Q: The target is an antibiotic biosynthesis monooxygenase from Sphingobacterium: MKIITRIWHGITKKEDADAYLNYLFDTGIKDYRSIKGNLSTKVLRRIDHDICHFMAITEWDSVNSIQEFAGETFEKARYYKEDKKYLLEFEEYVTHFETYVID

The starting antibody Fv, with heavy (HC) and light (LC) chains each numbered sequentially, is: VH: QVQLVQSGAEVKKPGASVKVSCKGSGYDFDEYDMHWVRQAPGQRLEWIGEIILIIDLIKYNQKFKGRVTLTVDISASTAYMELSSLRSEDTAVYYCARDTEKAEMAIWGQGTLVTVSS VL: DVVMTQSPLSLPVTPGEPASISCRSSQSLENDWGVIRVNWYLQKPGQSPQLLIYGVSNRASGVPDRFSGSGSGTDFTLKISRVEAEDVGVYYCMQFLQEPLTFGQGTKVEIK

Structure prediction before any mutation:
């Protein structure tokens, strides 16, 4: 089975870190997990001075499953309405990787 | 129900400008990309550009760059396409079209006829 | 720009008979992940375009199963297994791998 890792990055103000994490759970995380082909979802967070870095690391069983989330042009980042309130910058595209699991 | 409703037909003289509106309803307007496409009489469809609303990114077909401006009024759930320095060959039906979660340009407005004549 | 070339440009058909529309691109429409960026649209007389097929072969919601799409590389085909009177109009292929997004010339399907 070919596993594809999709990685999104974002940054917020430090003060917004908890609010944005909750927002992600209600939006992107919820939608990722609703798709059968989503094999895992992880959200990473790191506070650095006055900002908070976020990463959403998701694993998928196929590009088709990613397209159920992100559409035909699956490389586009998918954003939700209040992302504008929290995010200090926006990636147009997110990065996808072939995944090799080492046990 | 998702709908895109465009402004009415326009008749313009060469050298003028036209601004076509496209009002979206039945969805969160700023969460979906909006395309503009035109069709001159008897011609193929021609992509004008795209607004990626959530990140305020605008992409133009270079053929129209300098004459076309794409804008949005999120509070009114309305996208606009303005074309300046009109010529007779700009006579066309202008469409807005929205992506869905699955497909590019899946939902289309009814079209706006712009006629440029002296 | 990627050039999309359709054939035939005019396709008179007898109701109940199959129809096949070809679309050829000036370059491969496959991305690095094997995803092919081609959609098909139908513009019925007096109407705006409507999505028929997305991603080469997926029927849009409400599209009858008599419509099918296929293809790879630079060659793509839309087939109608049994043409009905409501299928008349102009069919367009579109590529969205590269900007500007480009359409074929259209294939006018009409009842003869």
């Amino acid at each position: 089975m070919k596993i594809i890792t999709r990685i999104w990055h974002g940054i917020t103000k430090k003060e917004d870190a908890d609010a944005y994490l909750n927002y992600l759970f209600d939006t992107g995380i919820k939608d990722y997990r609703s798709i059968k082909g989503n094999l895992s979802t992880k959200v990473l967070r790191r506070i650095d001075h006055d900002i908070c870095h976020f990463m959403a690391i998701t694993e998928w069983d196929s590009v088709n499953s990613i397209q159920e989330f992100a559409g035909e042009t699956f490389e586009k980042a998918r954003y939700y309405k209040e992302d504008k309130k929290y995010l200090l910058e926006f990636e147009e595209y997110v990065t996808h990787f072939e995944t090799y699991v080492i046990d | 129900q998702v709908q895109l409703v465009q402004s009415g037909a326009e008749v313009k003289k060469p050298g003028a400008s036209v601004k076509v509106s496209c009002k979206g309803s039945g969805y969160d307007f700023d969460e979906y990309d909006m395309h503009w496409v035109r069709q001159a009489p008897g011609q193929r469809l021609e992509w004008i550009g795209e607004i990626i609303l959530i990140i305020d990114l605008i992409k133009y077909n270079q053929k129209f760059k300098g004459r076309v401006t794409l804008t949005v009024d999120i509070s009114a759930s309305t996208a606009y396409m303005e074309l300046s320095s009109l010529r007779s060959e700009d006579t066309a039906v202008y469409y807005c079209a929205r992506d869905t979660e699955k497909a590019e340009m899946a939902i289309w407005g009814q079209g706006t006829l712009v006629t440029v004549s002296s | 720009d990627v050039v999309m070339t359709q054939s035939p440009l005019s396709l008179p058909v007898t109701p109940g008979e199959p129809a096949s529309i070809s679309c050829r691109s000036s370059q491969s429409l496959e991305n690095d992940w094997g995803v092919i960026r081609v959609n098909w649209y139908l513009q019925k007389p007096g109407q705006s375009p409507q999505l028929l097929i997305y991603g080469v072969s997926n029927r849009a919601s409400g599209v009858p199963d008599r419509f099918s799409g296929s293809g790879s590389g630079t060659d793509f085909t839309l087939k109608i297994s049994r043409v009905e009177a409501e299928d008349v109009g102009v069919y367009y292929c579109m590529q969205f791998l590269q900007e500007p997004l480009t359409f074929g010339q259209g294939t006018k399907v009409e009842i003869k």

A: All structures and changes in binding described here are computational predictions, not measurements.

Q: The first design is LC Gly55→Tyr, in CDR-L2, where the glycine backbone hydrogen-bonds to target Glu72. What happens?

A: It brings a large predicted loss, and the starting design stays. No reliable pose emerges, but a plausible reading is that a bulky ring cannot fit where the backbone approaches Glu72 so closely.

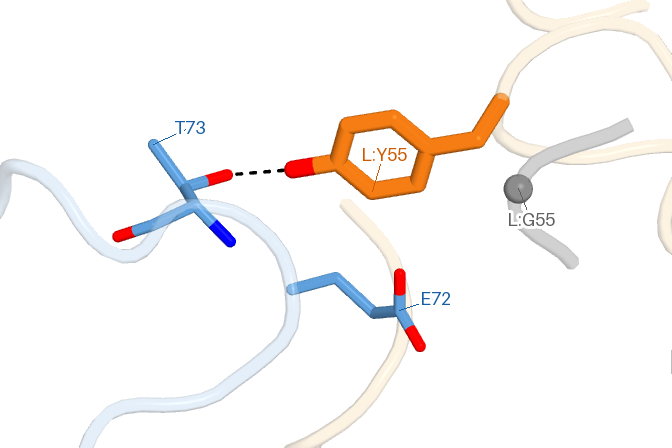
LC Gly55→Tyr near target Glu72 and Thr73, with the old residue gray, the new one orange and the target's residues blue. The close-ups each come from a single predicted structure, whose polar contacts are dashed; a bond that most other predictions lack is treated as absent in the text.

Q: HC Glu31, in CDR-H1, rests against target Lys81 and hydrogen-bonds to its backbone. What about HC Glu31→Lys?

A: The charge reversal is predicted to be neutral and is not kept. The lysine gives up those contacts and sits near the similarly charged target Arg78, suggesting that the glutamate contributes little.

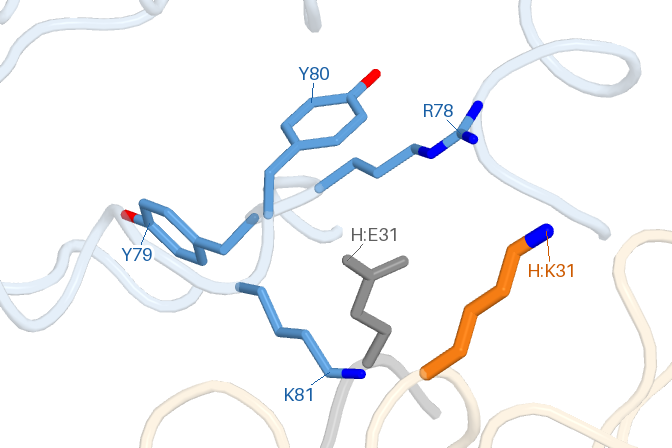
HC Glu31→Lys, with target Arg78 through Lys81.

Q: In CDR-H2, HC Lys59 forms a salt bridge with target Glu92 and a hydrogen bond with Tyr93. How does HC Lys59→Ile fare?

A: It is predicted to diminish binding and is dropped. The new pose is uncertain, but a hydrocarbon side chain can make neither polar interaction, which probably accounts for the cost.

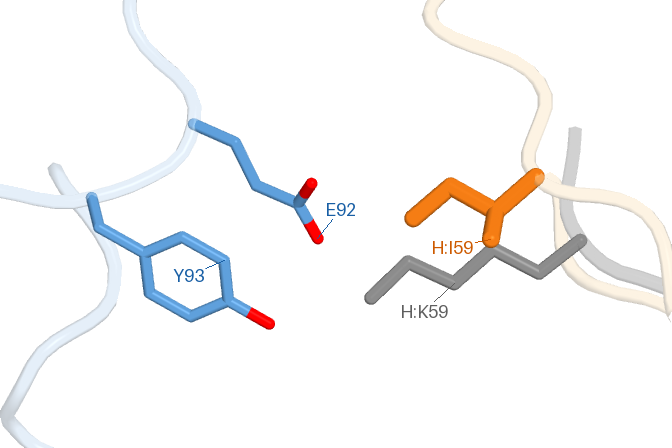
HC Lys59→Ile beside target Glu92 and Tyr93.

Q: Next is HC Ile54→Lys/LC Val35→Trp. The CDR-H2 isoleucine touches target Tyr79, Lys81 and Lys84, and the CDR-L1 valine touches target Val63 and Phe74. What is the result?

A: The score hardly moves, so neither is retained. The lysine contacts target Tyr79 and bonds to its backbone, but approaches positive Arg78. The tryptophan adds target Asn64 and Gln67 to the valine's contacts, while LC Asn39 loses its hydrogen bond to target Glu72. Gains and losses may cancel.

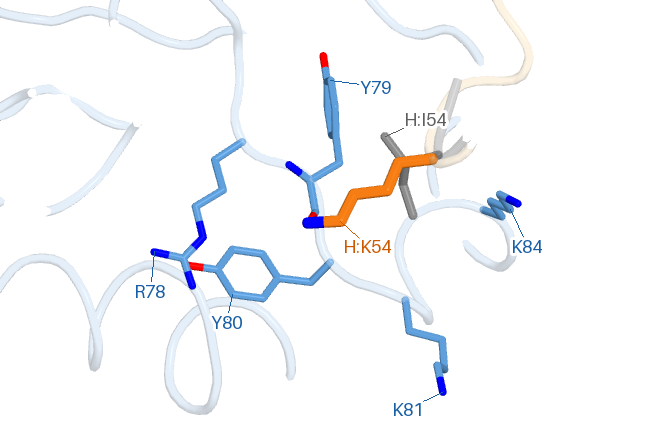
HC Ile54→Lys among target Arg78, Tyr79, Lys81 and Lys84.

Q: And HC Asp56→Ser, at a CDR-H2 position that only grazes target Lys84?

A: No real change is predicted, and the aspartate stays. Serine makes no lasting contact, as might be expected at the edge of the interface.

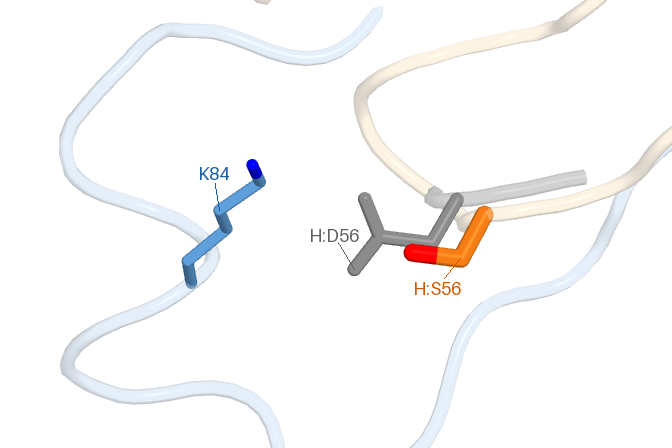
HC Asp56→Ser, with target Lys84.

Q: HC Asp30, in CDR-H1, forms a salt bridge with target Lys84, and LC Asn31, in CDR-L1, hydrogen-bonds to target Glu75. What does HC Asp30→Tyr/LC Asn31→Met do?

A: It scores about level with the start and is set aside. The tyrosine lies against target Lys81 and Lys84, while the methionine scarcely reaches Glu75. HC Asp56 takes up a salt bridge with target Lys84, perhaps compensating for the lost bonds.

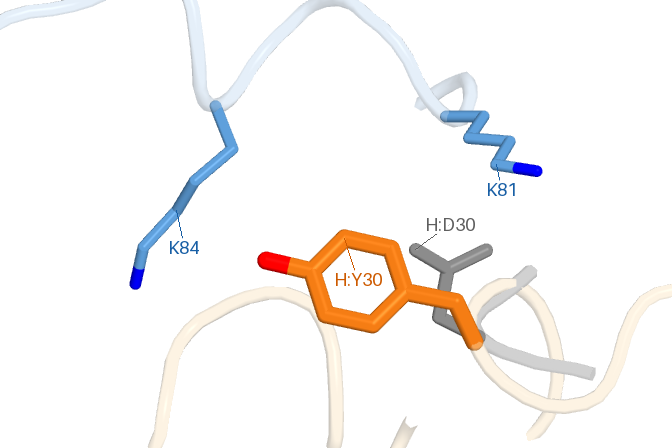
HC Asp30→Tyr near target Lys81 and Lys84.

Q: What about HC Ile54→Thr/HC Asp56→Trp, replacing the isoleucine against target Tyr79, Lys81 and Lys84 and the aspartate that skims Lys84?

A: The pair is predicted to be deleterious, so the start remains the best design so far. There is no dependable pose to inspect. The smaller, polar threonine may weaken packing, or the tryptophan may crowd the loop; their effects cannot be separated.

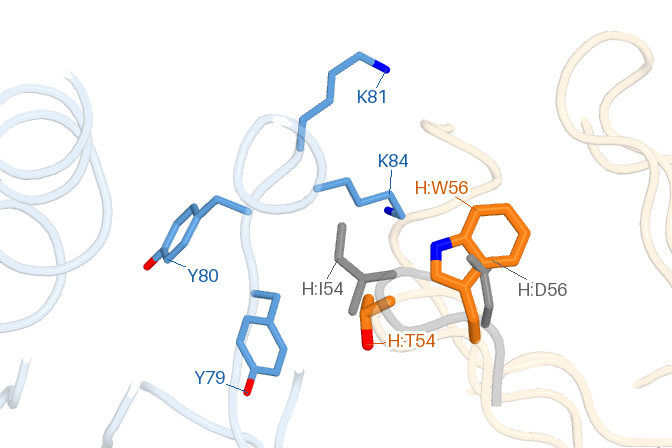
HC Ile54→Thr/HC Asp56→Trp, with target Tyr79, Tyr80, Lys81 and Lys84.

Q: LC Arg37, in CDR-L1, leans on target Thr73 and forms a salt bridge with Glu75. How does LC Arg37→Lys compare?

A: It is superior by the score and becomes the best design so far. Lysine keeps the salt bridge and gives up the Thr73 contact. Its slimmer tip may fit more easily, though the contacts alone do not explain the gain.

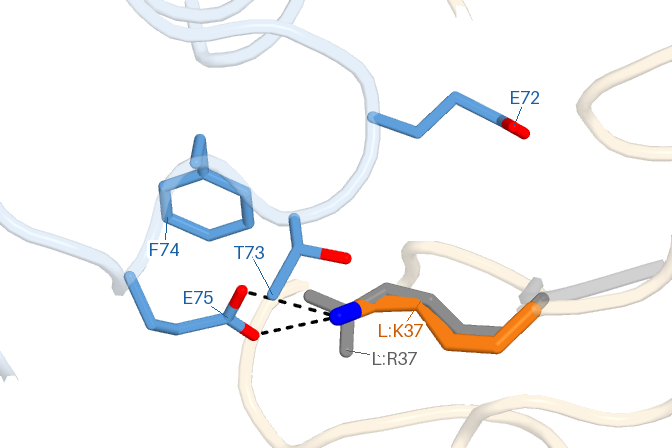
LC Arg37→Lys alongside target Glu72 through Glu75.

Q: On that background, HC Glu31→Asp shortens the acid touching target Lys81 and its backbone. Does it matter?

A: The prediction is essentially unchanged, and glutamate stays. Both the new aspartate and HC Asp30 form salt bridges with target Lys81, while LC Trp33 loses contact with target Val63. Such bridges may add little if they are exposed to water.

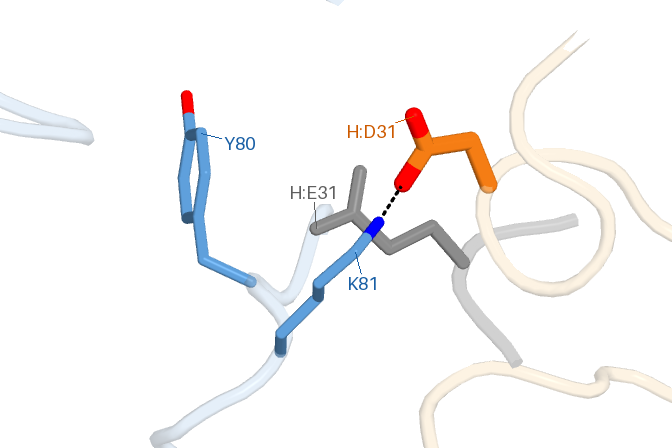
HC Glu31→Asp beside target Tyr80 and Lys81.

Q: HC Asp33, in CDR-H1, pairs with the charge of target Lys76. What follows from HC Asp33→Glu?

A: This substitution is predicted to be neutral and is not adopted. The longer acid only brushes Lys76, and HC Lys102 loses a backbone hydrogen bond with target Glu72. New packing of HC Glu31 against target Tyr80 may offset some of that.

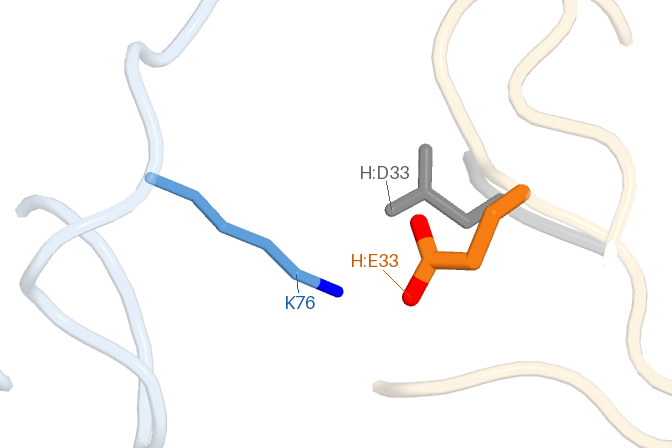
HC Asp33→Glu, with target Lys76.

Q: In CDR-H3, HC Glu104 hydrogen-bonds to target Thr73 and, through its backbone, to Glu72. What about HC Glu104→Ile?

A: A large predicted gain makes this the best design so far. The backbone bond survives and the Thr73 bond goes. LC Val35 now touches target Gln67, LC Lys37 bonds to the backbone of target Glu72, and LC Phe96 meets target Thr73. Removing a negative charge beside Glu72 probably eases repulsion and lets the light chain settle closer.

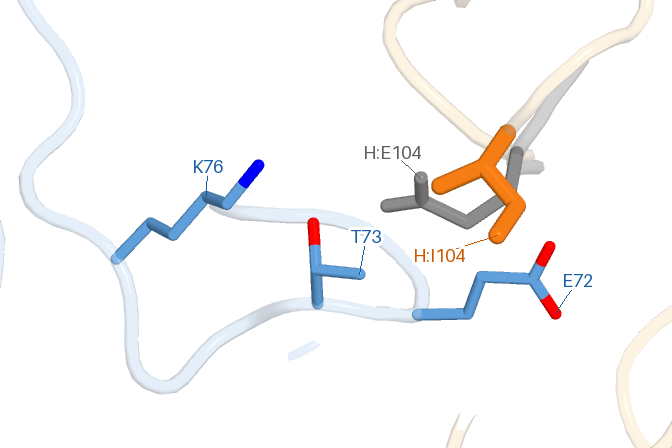
HC Glu104→Ile near target Glu72, Thr73 and Lys76.

Q: HC Glu31 still touches target Lys81, and HC Glu50, in CDR-H2, forms a salt bridge with target Lys76. How does HC Glu31→Asp/HC Glu50→Gln do?

A: It roughly ties by the score and is not carried forward. Each new residue makes only marginal contact with its lysine. HC Asp33 also loses its bridge to target Lys76 and some packing lapses, while HC Asp30 gains a bridge to target Lys81. The Lys76 bridges thus seem dispensable here.

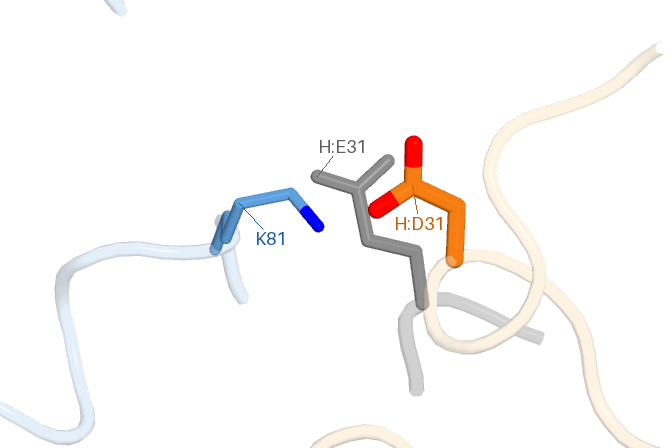
HC Glu31→Asp, with target Lys81.

Q: HC Asp30 pairs with target Lys84, while HC Leu53, in CDR-H2, has no consistent contact at this stage. What does HC Asp30→Glu/HC Leu53→Ile bring?

A: It is predicted to boost binding and becomes the best design so far. The glutamate trades the salt bridge for packing against target Lys81, and the isoleucine just reaches Lys84. HC Glu31 gains contact with target Tyr80, and HC Ala103 with target Glu72. The loops may seat better, but neither substitution can be credited alone.

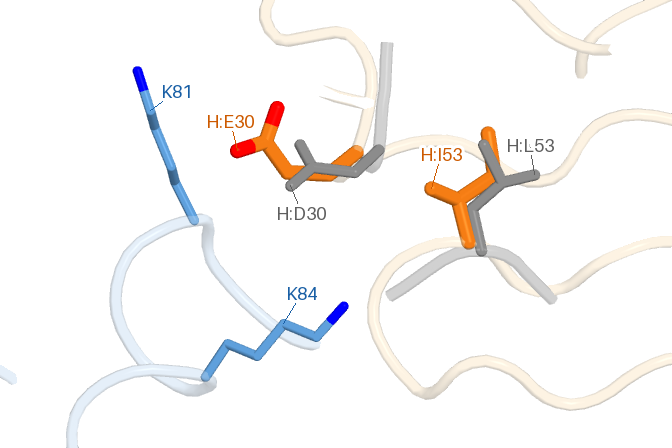
HC Asp30→Glu/HC Leu53→Ile near target Lys81 and Lys84.

Q: With HC Glu31 now against target Tyr80 and Lys81, and bonded to the latter's backbone, how does HC Glu31→Asp fare?

A: It makes no appreciable predicted difference, so glutamate remains. Aspartate hardly reaches Lys81, but HC Glu30 forms a salt bridge with target Lys84. The neighboring acids may cover for each other.

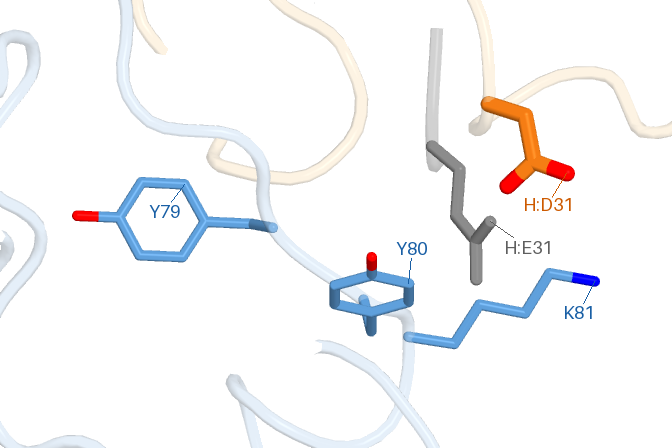
HC Glu31→Asp alongside target Tyr79, Tyr80 and Lys81.

Q: And HC Ala103→Val, where the CDR-H3 alanine sits against target Glu72?

A: That is predicted to be neutral, and alanine is kept. Valine makes only slight contact with Glu72, and HC Glu101 loses its backbone bond with target Gly71. New contacts, including HC Lys102 with the backbone of target Glu68 and HC Ile104 with target Thr73, may balance this.

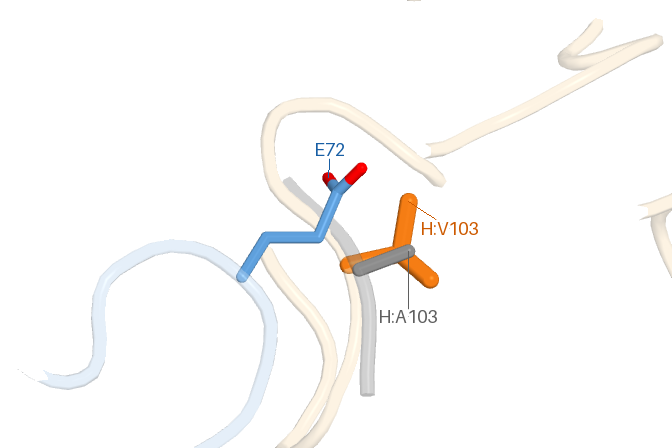
HC Ala103→Val beside target Glu72.

Q: Which design is best overall?

A: The one carrying HC Asp30→Glu/HC Leu53→Ile/HC Glu104→Ile/LC Arg37→Lys. It is far superior to the start by the score, and its interface is confidently predicted: VH: QVQLVQSGAEVKKPGASVKVSCKGSGYDFEEYDMHWVRQAPGQRLEWIGEIIIIIDLIKYNQKFKGRVTLTVDISASTAYMELSSLRSEDTAVYYCARDTEKAIMAIWGQGTLVTVSS VL: DVVMTQSPLSLPVTPGEPASISCRSSQSLENDWGVIKVNWYLQKPGQSPQLLIYGVSNRASGVPDRFSGSGSGTDFTLKISRVEAEDVGVYYCMQFLQEPLTFGQGTKVEIK

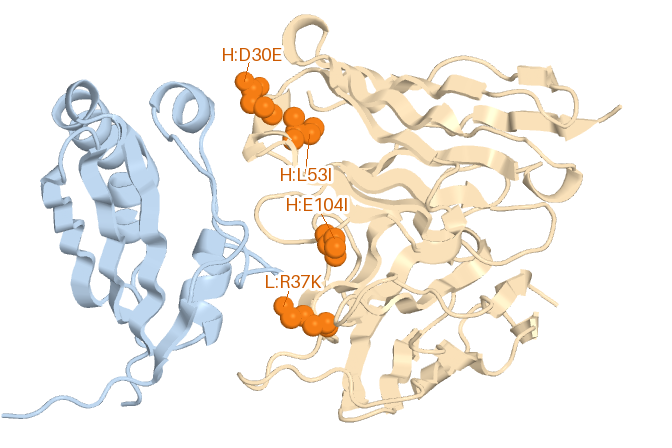
The final complex, with the target pale blue, the binder pale orange and side chains that differ from the start as orange spheres.

Q: What does this target want from a binder?

A: The predictions favor a close fit around the target loop from Glu72 to Glu75: nonpolar isoleucine over glutamate at HC 104, lysine over arginine at LC 37, and tiny glycine at LC 55. They also favor a positive hydrogen-bond donor at HC 59, facing target Glu92 and Tyr93.

Hydrophobic packing surrounds these contacts in the model, with HC Ile54 and Ile55 on target Tyr79, and LC Trp33 and Val35 on target Val63 and Phe74, though no design isolates their contributions. HC Glu30 and Ile53 are favored as a pair. HC 31 tolerates either charge, and salt bridges to the target's lysines appear to matter little individually.

The predictions argue against a bulky ring at LC 55, an acid at HC 104, a nonpolar replacement for HC Lys59, and threonine at HC 54 combined with tryptophan at HC 56.